Designing a minibinder against a mycothiol-dependent maleylpyruvate isomerase metal-binding domain

The target is a mycothiol-dependent maleylpyruvate isomerase metal-binding domain-containing protein from an Actinomycetota bacterium, possibly just one domain of it: MKSNAPKFTPEQHADVYTDACSRFSERISELSVEDSLIQIQSCPDWNIHGLLSHVTGLCVAISQGDAPPADTQNWVDQQVISRKSQTSAQVVAEWNESLSNFCAIARSDMRLAMPLTYDLLVHEFDLHHALKTPPILENADALILAMNVAALILDGDISQADVGSLLLVANELEWQCGSGDVIATLDLSGSANPVFEMIRLTGSRRSQNQLLAYPWQGDIERIFPLLSHMELPLHDIVE

The starting design is an 81-residue minibinder: RERRRRRRRVRRLLRRLRRLFRENGTGNSAVWREVRRLVAEFFEENPDSFFDLFFDIDIDDEDDRAIFRILVAPFMNPLLR

The predicted pose of the binder on its target:
């Protein structure tokens, strides 16, 4: 992947994770039990309590030195199932008790810091969408950090298909995903929050209709199947 | 003992994958297909070794970044659904 975006250290990823954990925990503490049962549109198997249980379960597992198994889907499902009888306050307490050990590991290991920080940031956006509140976009470095991970994943998917590359543009920032000549470009510089928009569209958080409405240039027919390695939402996600 | 034997299998796989990318580059779809096949075959025989590959990857190395990209997508999709 070619990019002019800033690179971040494991320590910076862990700091972003810690800040997101604090914001997420605070927002959860303000919810009624009824609110915690609101469904997450982008993760349709989960309500807000399930989403909280998932991010908590990841942090706890890493803090204990556990490795994700090959059957990652079942492992993730068990994170949610095993916490169904706990209150949101109990899950938040478990999350925050594991945080220091998680950070000690993540600060020395980019292979863990990078994907888990990205996961938490995406799910913080999912939480705000479910609550119909605006996402928190004030830390430009956190957005670029998340987009760098999204671009790395997309770069792997496009490179494997051997169709050329996709150029993503957000003002002065560029991510070229894939190998070979650029066959398509998406320039979101006209959007209010172009990096946030790119994080969401590359994370399957836009419907088919929304994806088609972006200002694509070039051979989008070969690119579109590569953007949707997860099931797309049936309805538009407006946030 | 079992752990040591597992780590040897992981290191052998990684040497094979690194050679494929070094000799052919990362822009060759046949190489990417062969790498995916070798990884899938390895996990069929060694289902608990997925995370062990993460310990032996050097993220600063270009060929190891290519291997990491193949490993990260299957890991991330369940997290984001």
């Amino acid at each position: 992947m070619k990019s002019n975006a800033p690179k971040f250290t494991p320590e910076q990823h862990a700091d972003v994770y810690t800040d997101a954990c604090s914001r997420f925990s605070e927002r959860i503490s303000e919810l009624s039990v009824e609110d915690s049962l609101i469904q997450i549109q982008s993760c349709p198997d989960w309500n807000i309590h399930g989403l909280l249980s998932h991010v908590t379960g990841l942090c706890v597992a890493i803090s204990q030195g556990d490795a994700p198994p090959a059957d990652t889907q079942n492992w993730v499902d068990q994170q949610v199932i095993s916490r169904k009888s706990q209150t949101s306050a109990q899950v938040v307490a478990e999350w925050n008790e594991s945080l220091s050990n998680f950070c000690a590991i993540a600060r020395s290991d980019m292979r863990l810091a990078m994907p888990l920080t990205y996961d938490l940031l995406v799910h913080e956006f999912d939480l705000h969408h479910a609550l119909k509140t605006p996402p928190i976009l004030e830390n430009a470095d956190a957005l670029i950090l998340a987009m760098n991970v999204a671009a790395l994943i997309l770069d792997g998917d496009i490179s494997q298909a051997d169709v050329g590359s996709l150029l993503l543009v957000a003002n002065e920032l560029e991510w070229q995903c894939g190998s070979g000549d650029v066959i398509a470009t998406l320039d979101l510089s006209g959007s209010a929050n172009p990096v946030f928009e790119m994080i969401r569209l590359t994370g399957s958080r836009r419907s088919q209709n929304q994806l088609l409405a972006y200002p694509w240039q070039g051979d989008i027919e070969r690119i579109f199947p590569l953007l949707s390695h997860m099931e797309l939402p049936l309805h538009d996600i407006v946030e | 003992r079992e752990r040591r034997r597992r780590r040897r299998r992981v290191r052998r796989l990684l040497r094979r994958l690194r050679r494929l990318f070094r000799e052919n580059g990362t822009g060759n779809s046949a190489v990417w297909r062969e790498v995916r096949r070798l990884v899938a075959e390895f996990f069929e025989e060694n289902p608990d070794s997925f995370f062990d590959l993460f310990f032996d990857i050097d993220i600063d190395d270009e060929d190891d970044r290519a291997i990491f990209r193949i490993l990260v997508a299957p890991f991330m999709n369940p997290l984001l659904r």

The site is largely helical. The binder's fourth helix lies against target Pro115, Tyr118 and Ile153, and its tip reaches target His54 and His123. Its third helix sits by target Pro68, Arg111 and Leu112, and its second by target Ser159 and Gln160.

Every structure and binding outcome here comes from computation, with nothing measured. In each trial, a script mutates the best binder so far, called the template, and the variant is compared with it.

Trial 1 combines p.Gly27Leu, p.Trp32Gln, p.Pro47Ile and p.Val72Met, which decrease the binder's predicted affinity. In the template, Trp32 rests against target Ser159 and Gln160, and Val72 against target Ile153, while Gly27 and Pro47 only graze the surface. The variant cannot be placed reliably on the target, and no one mutation can be blamed.

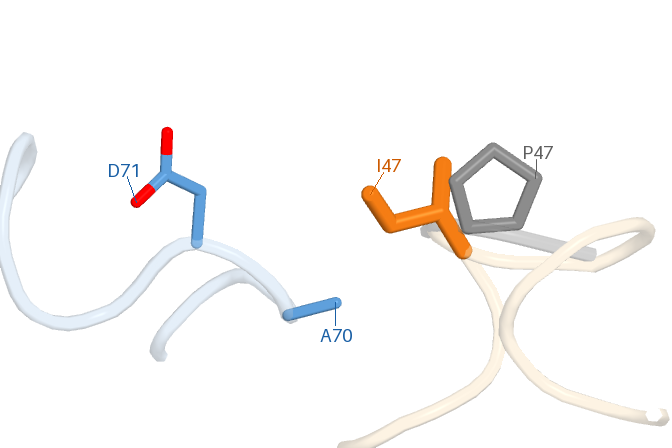
p.Pro47Ile near target Ala70 and Asp71, with the variant overlaid on the earlier pose, the old side chain gray, the new one orange and target residues blue. Dashes in these pictures mark polar contacts in a single prediction; some don't hold up in repeat predictions, and the text doesn't count them.

Trial 2 makes p.Gly27Ser, p.Phe50Ile, p.Phe68Gln and p.Ala73Lys, and predicted binding trails the template's. Of the original residues, only Phe68 is well engaged, lying against target Arg111, Met114 and Leu152. A polar glutamine may suit that greasy patch poorly, but the variant's position is uncertain and the other mutations could contribute.

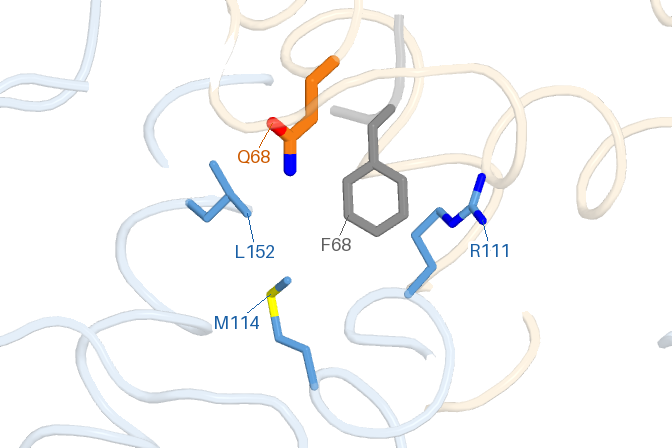
p.Phe68Gln with target Arg111, Met114 and Leu152.

In trial 3, following p.Gly27Tyr alone, predicted binding is reduced. Gly27 sits in a loop that brushes target Asp162 and Ser179, and the tyrosine variant finds no dependable binding arrangement. The loop may need glycine's small size or its freedom to adopt unusual backbone angles.

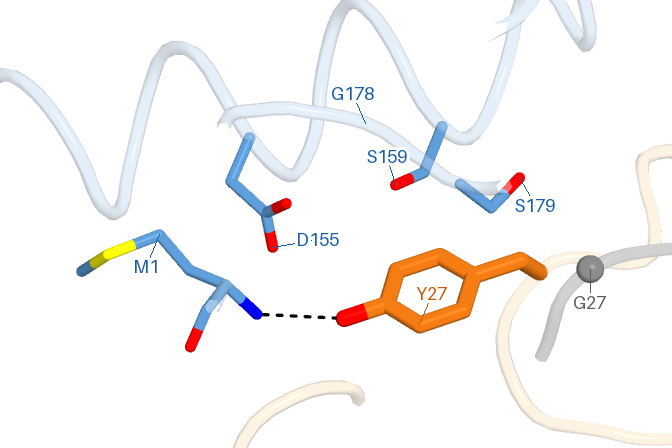
p.Gly27Tyr near target Asp155, Ser159 and Ser179.

Once trial 4 introduces p.Phe55Leu and p.Ala73Gly, the modelled interaction strengthens. Leu55, in the third helix, keeps the backbone hydrogen bond to target Arg111 and adds packing against Arg111 and its neighbor Leu112. Gly73, like the alanine before it, hardly meets the target. Leucine may fit better than the rigid ring, though the mutations are not tested separately. Both enter the template.

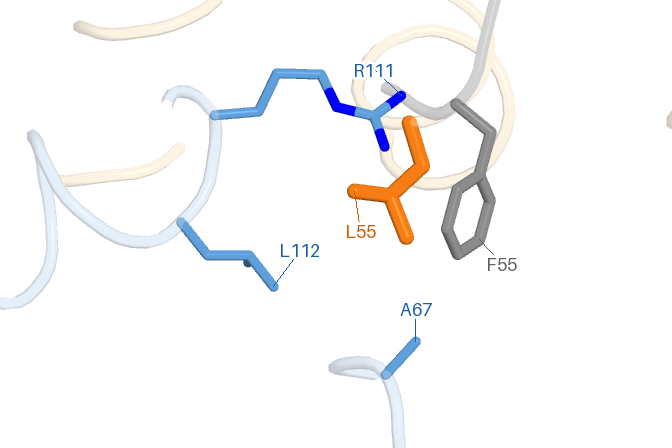
p.Phe55Leu with target Ala67, Arg111 and Leu112.

Trial 5 brings p.Ser29Gln, p.Ile57Trp and p.Ile59Met, which sharply decrease predicted affinity. Ser29 has no lasting contact in the template, but the two isoleucines hold a loop beside target Met110 and Arg111. A bulky tryptophan could disturb that loop, although the variant's placement is too uncertain to tell.

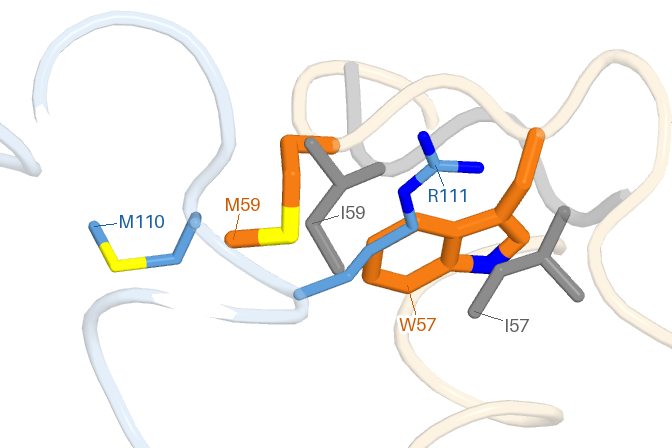
p.Ile59Met and p.Ile57Trp near target Met110 and Arg111, with the variant overlaid on the earlier pose.

Trial 6 tests p.Arg36Lys, whose computed binding falls short of the template's. Arg36, in the second helix, packs against target Gln160, whereas lysine only skims it. The charge is unchanged, so arginine's longer reach and flat guanidinium group probably matter.

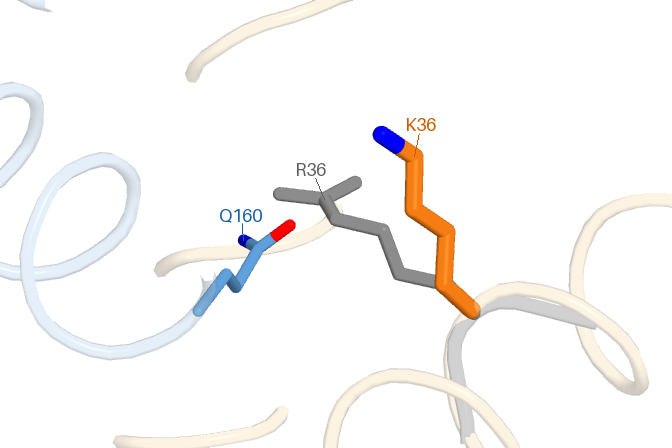
p.Arg36Lys beside target Gln160, with the old binder overlaid on the new pose.

In trial 7, following p.Ser29Gly, p.Arg69Lys and p.Val72Leu, predicted binding is enhanced. Lys69 preserves the salt bridge to target Asp155 and also packs against it. Leu72 keeps valine's contact with target Ile153 and extends to Pro115, while Gly29 makes only glancing contact. Better filling of a hydrophobic gap is a plausible reason, but the credit belongs to the set, which is carried forward.

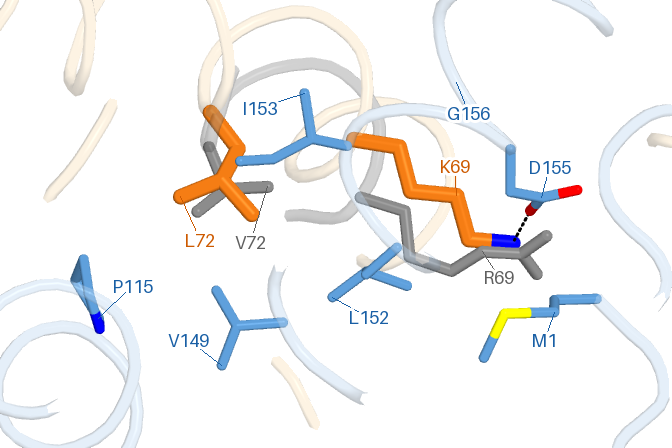
p.Arg69Lys and p.Val72Leu with target Pro115, Leu152, Ile153 and Asp155.

With p.Asp56Glu in trial 8, the modelled interaction grows stronger. Both residues lie at the fringe of target Arg111, so the contacts do not explain the gain. Glutamate generally suits a helix better than aspartate and may steady the third helix. The template takes on Glu56.

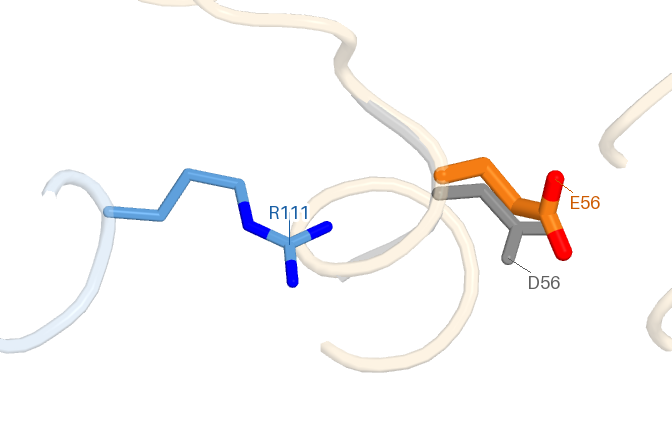
p.Asp56Glu near target Arg111.

Trial 9 pairs p.Phe54Ile with p.Pro78Ile, lowering predicted affinity. Ile54 leans on target Arg111 as phenylalanine does, and Ile78 adds target Val76 to proline's contacts with Thr72 and Gln73. Binder Arg33 loses its packing on target Asp162, but other contacts form, leaving the decline without a clear cause.

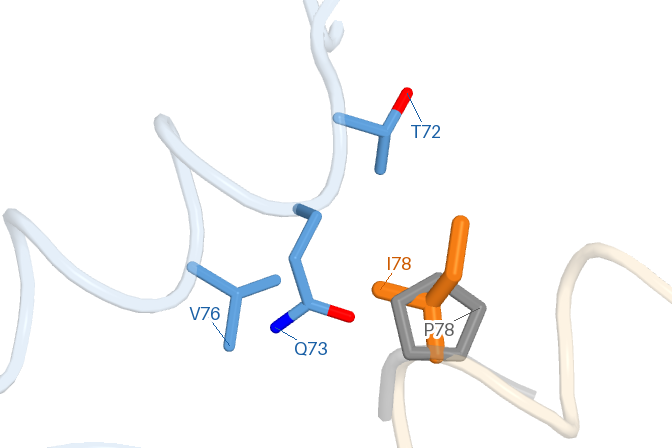
p.Pro78Ile with target Thr72, Gln73 and Val76.

Trial 10 makes p.Met76Gln, and predicted binding lags far behind the template's. Met76, in the fourth helix, nestles among target Pro115, Tyr118, Asp119 and Ile153. Glutamine is similar in length, yet the variant has no credible docked position. The likely problem is burying a polar amide in a mostly hydrophobic pocket.

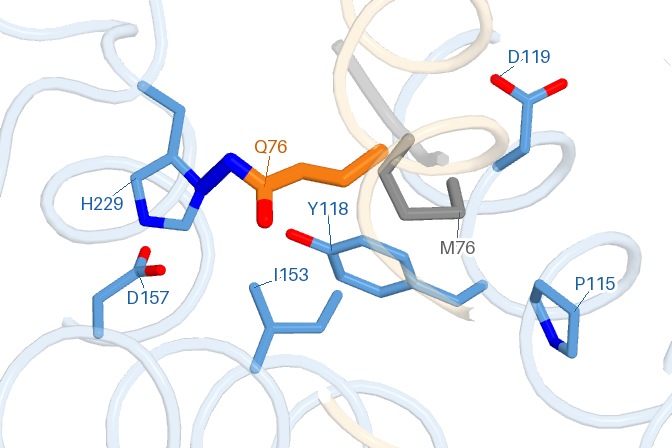
p.Met76Gln with target Pro115, Tyr118, Asp119 and Ile153.

In trial 11, following p.Pro47Gly, p.Phe54Ile, p.Ile59Leu and p.Pro78Ile, predicted binding improves. Ile54 and Ile78 make the same contacts as in trial 9, so the difference comes with the two loop mutations. Leu59 touches target Arg111 as well as Met110. Gly47 still only grazes target Ala70, but binder Arg3 and Arg6 now settle against target Ala67 and Ala70, perhaps helped by a more flexible loop. All four mutations join the template.

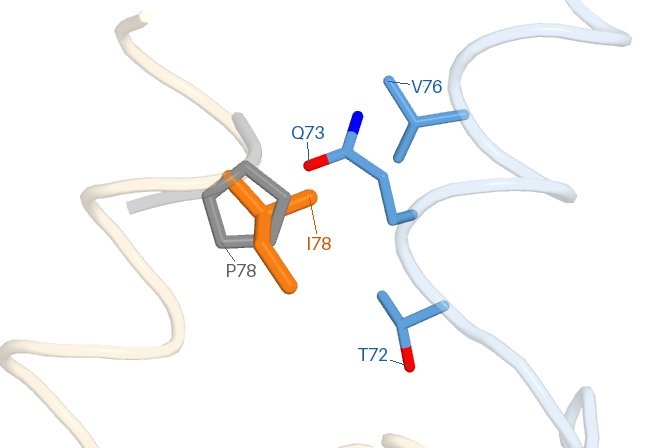
p.Pro78Ile beside target Thr72, Gln73 and Val76.

Once trial 12 introduces p.Gly27Asp, p.Ala40Leu and p.Asp48Ile, the modelled interaction weakens. Positions 27 and 40 have little or no target contact before or after. Ile48 removes a negative charge close to target Asp71, but loses Asp48's backbone hydrogen bonding with target Thr72. Those bonds may be worth more than the relief from repulsion, though replacing Gly27 could also cost something.

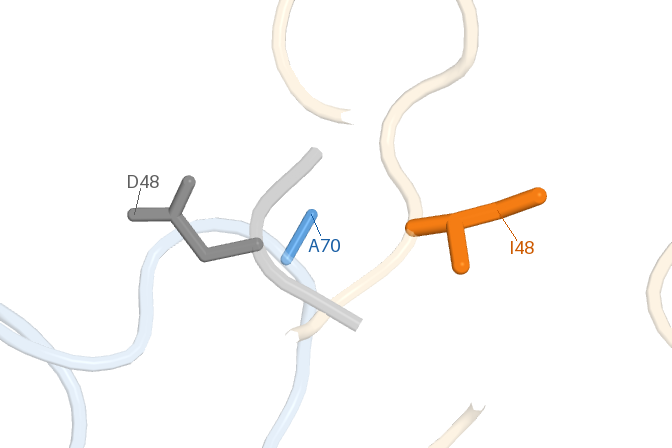
p.Asp48Ile near target Ala70, with the old binder overlaid on the new pose.

Trial 13 combines p.Arg6Leu, p.Phe50Pro, p.Ile54Lys and p.Leu80Phe, greatly decreasing predicted affinity. In the template, Arg6 hydrogen-bonds to the backbone of target Pro68, Phe50 bonds through its backbone to target Thr72, and Ile54 lies on target Arg111. Leu80 is enclosed by target Tyr118, Asp119, Val122, His123 and Met230. The variant cannot be positioned with confidence. Proline's missing backbone NH, lysine's charge beside an arginine and a crowding phenylalanine are all possible causes.

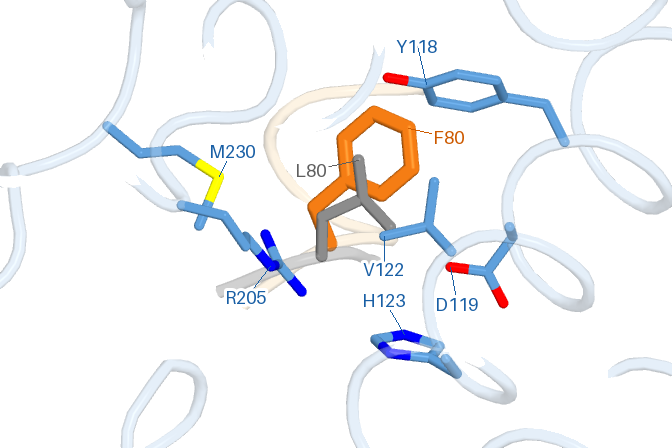
p.Leu80Phe with target Tyr118, Val122, His123 and Met230.

Trial 14 tests p.Ile57Leu, whose predicted binding resembles the template's. Either loop residue makes a backbone hydrogen bond to target Arg111, which probably explains why a similar side chain is tolerated. The template keeps Ile57.

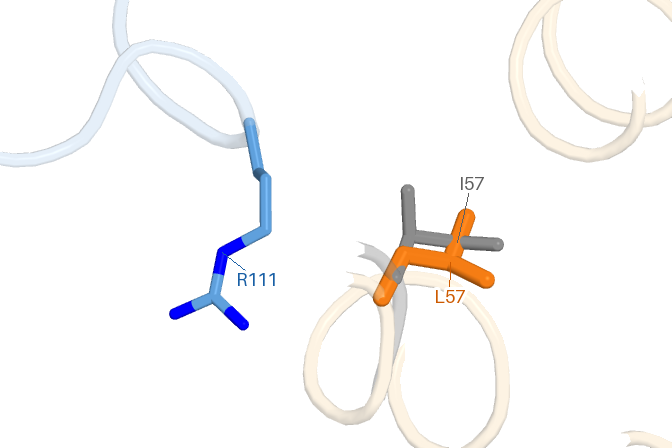
p.Ile57Leu beside target Arg111.

In trial 15, following p.Leu13Ile, computed binding is essentially unaltered. This first-helix position has no persistent target contact with either residue. Binder Arg36 loses a hydrogen bond to target Gln160 at no evident cost, and Leu13 stays.

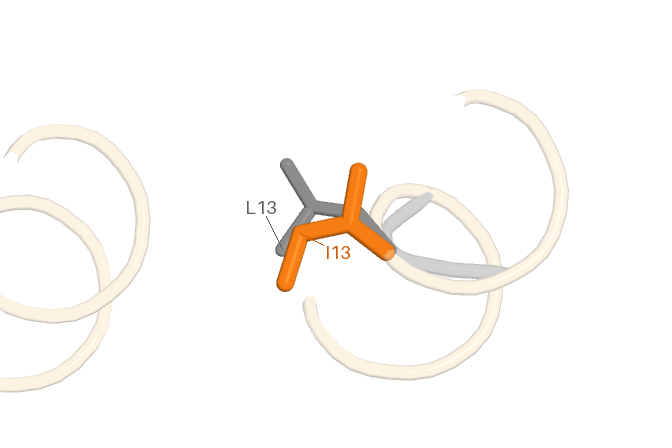
p.Leu13Ile, with no target residue close enough to be drawn.

With p.Arg6Met, p.Trp32His, p.Gly47Glu and p.Phe51Arg in trial 16, the modelled interaction weakens greatly. Met6 lets go of the target, and His32 retains target Gln160 but loses Gly156 and Ser159. Arg51 abandons phenylalanine's hydrophobic seat among target Pro68, Trp75 and Leu112 for Ala67 and a hydrogen bond to the Gly65 backbone. Glu47 gains a backbone bond to target Ala70. The new polar contacts apparently cannot repay the lost packing.

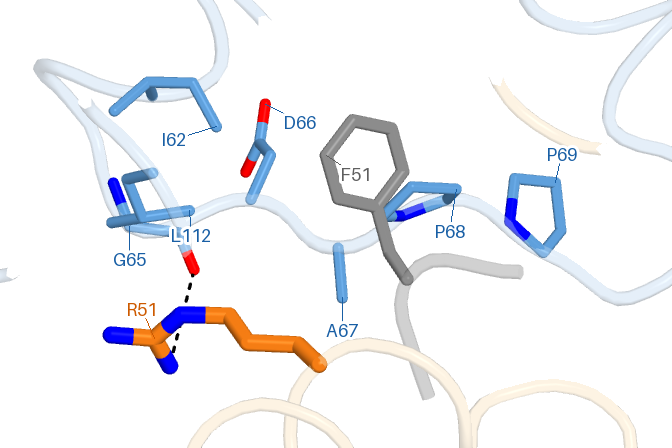
p.Phe51Arg with target Gly65, Ala67, Pro68 and Leu112.

Trial 17 makes p.Leu59Arg, p.Leu72Ser and p.Met76Gln, which steeply decrease predicted affinity and leave no trustworthy model of the complex. Arginine replaces a leucine lying against target Arg111, and serine removes the hydrophobic side chain facing target Ile153. Since p.Met76Gln is damaging alone in trial 10, it may be enough to explain this result.

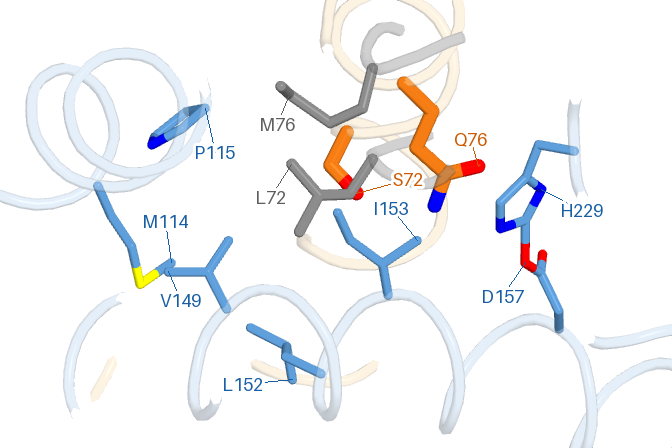
p.Met76Gln and p.Leu72Ser with target Pro115, Leu152 and Ile153.

Trial 18 tests p.Leu72Tyr, and predicted binding falls far below the template's. Leucine rests on target Ile153, while tyrosine also reaches Met114, Pro115, Val149 and Leu152. However, binder Trp32 loses target Gly156, and binder Arg33 loses target Gln160. The large ring may wedge the binder out of position, so a wider local contact need not mean a better fit.

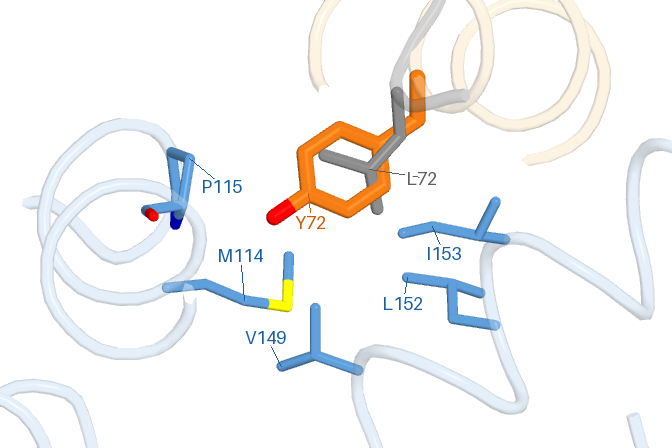
p.Leu72Tyr with target Met114, Pro115, Val149, Leu152 and Ile153.

The best design overall is the template from trial 11, which accumulates the mutations of trials 4, 7, 8 and 11. It is predicted to bind far better than the starting design, with a confidently modelled interface: RERRRRRRRVRRLLRRLRRLFRENGTGNGAVWREVRRLVAEFFEENGDSFFDLILEIDLDDEDDRAIFKILLGPFMNILLR

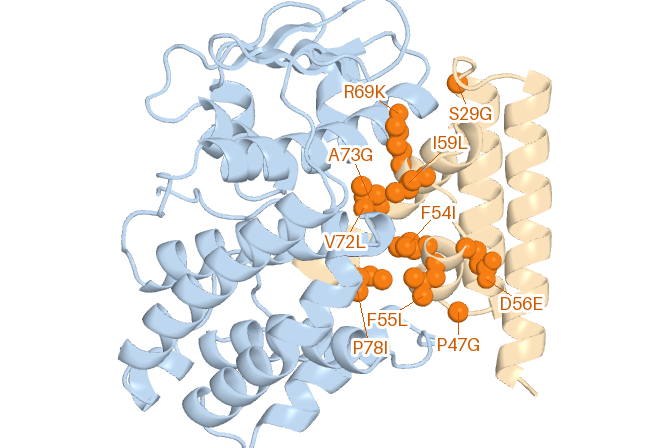
The whole final complex, with the target pale blue, the binder pale orange and side chains that differ from the start as orange spheres.

For this target, the predictions favor a fourth helix with closely fitted hydrophobic side chains: methionine at 76 by target Pro115 and Tyr118, and a medium-sized leucine at 72 on target Ile153. In the best model, binder Leu79 and Leu80 anchor the tip with packing and backbone hydrogen bonds to target His54, His123 and Arg205. Binder Phe51, Ile54, Leu55, Leu59 and Phe68 cover the region around target Arg111 and Leu112, although their individual contributions are not isolated.

Around that core, the predictions favor arginine at 36 facing target Asp157 and Gln160, glutamate at 56 and glycine at 27. The favored design also keeps binder Trp32 against target Gln160, a positive charge at 69 for target Asp155, and backbone bonds from positions 48 and 50 to target Thr72. The clearest things to avoid are a polar residue at 76, a large aromatic at 72, tyrosine at 27 and lysine at 36. Trading hydrophobic packing for charged or polar groups elsewhere also looks unfavorable, though that evidence comes from combined mutations.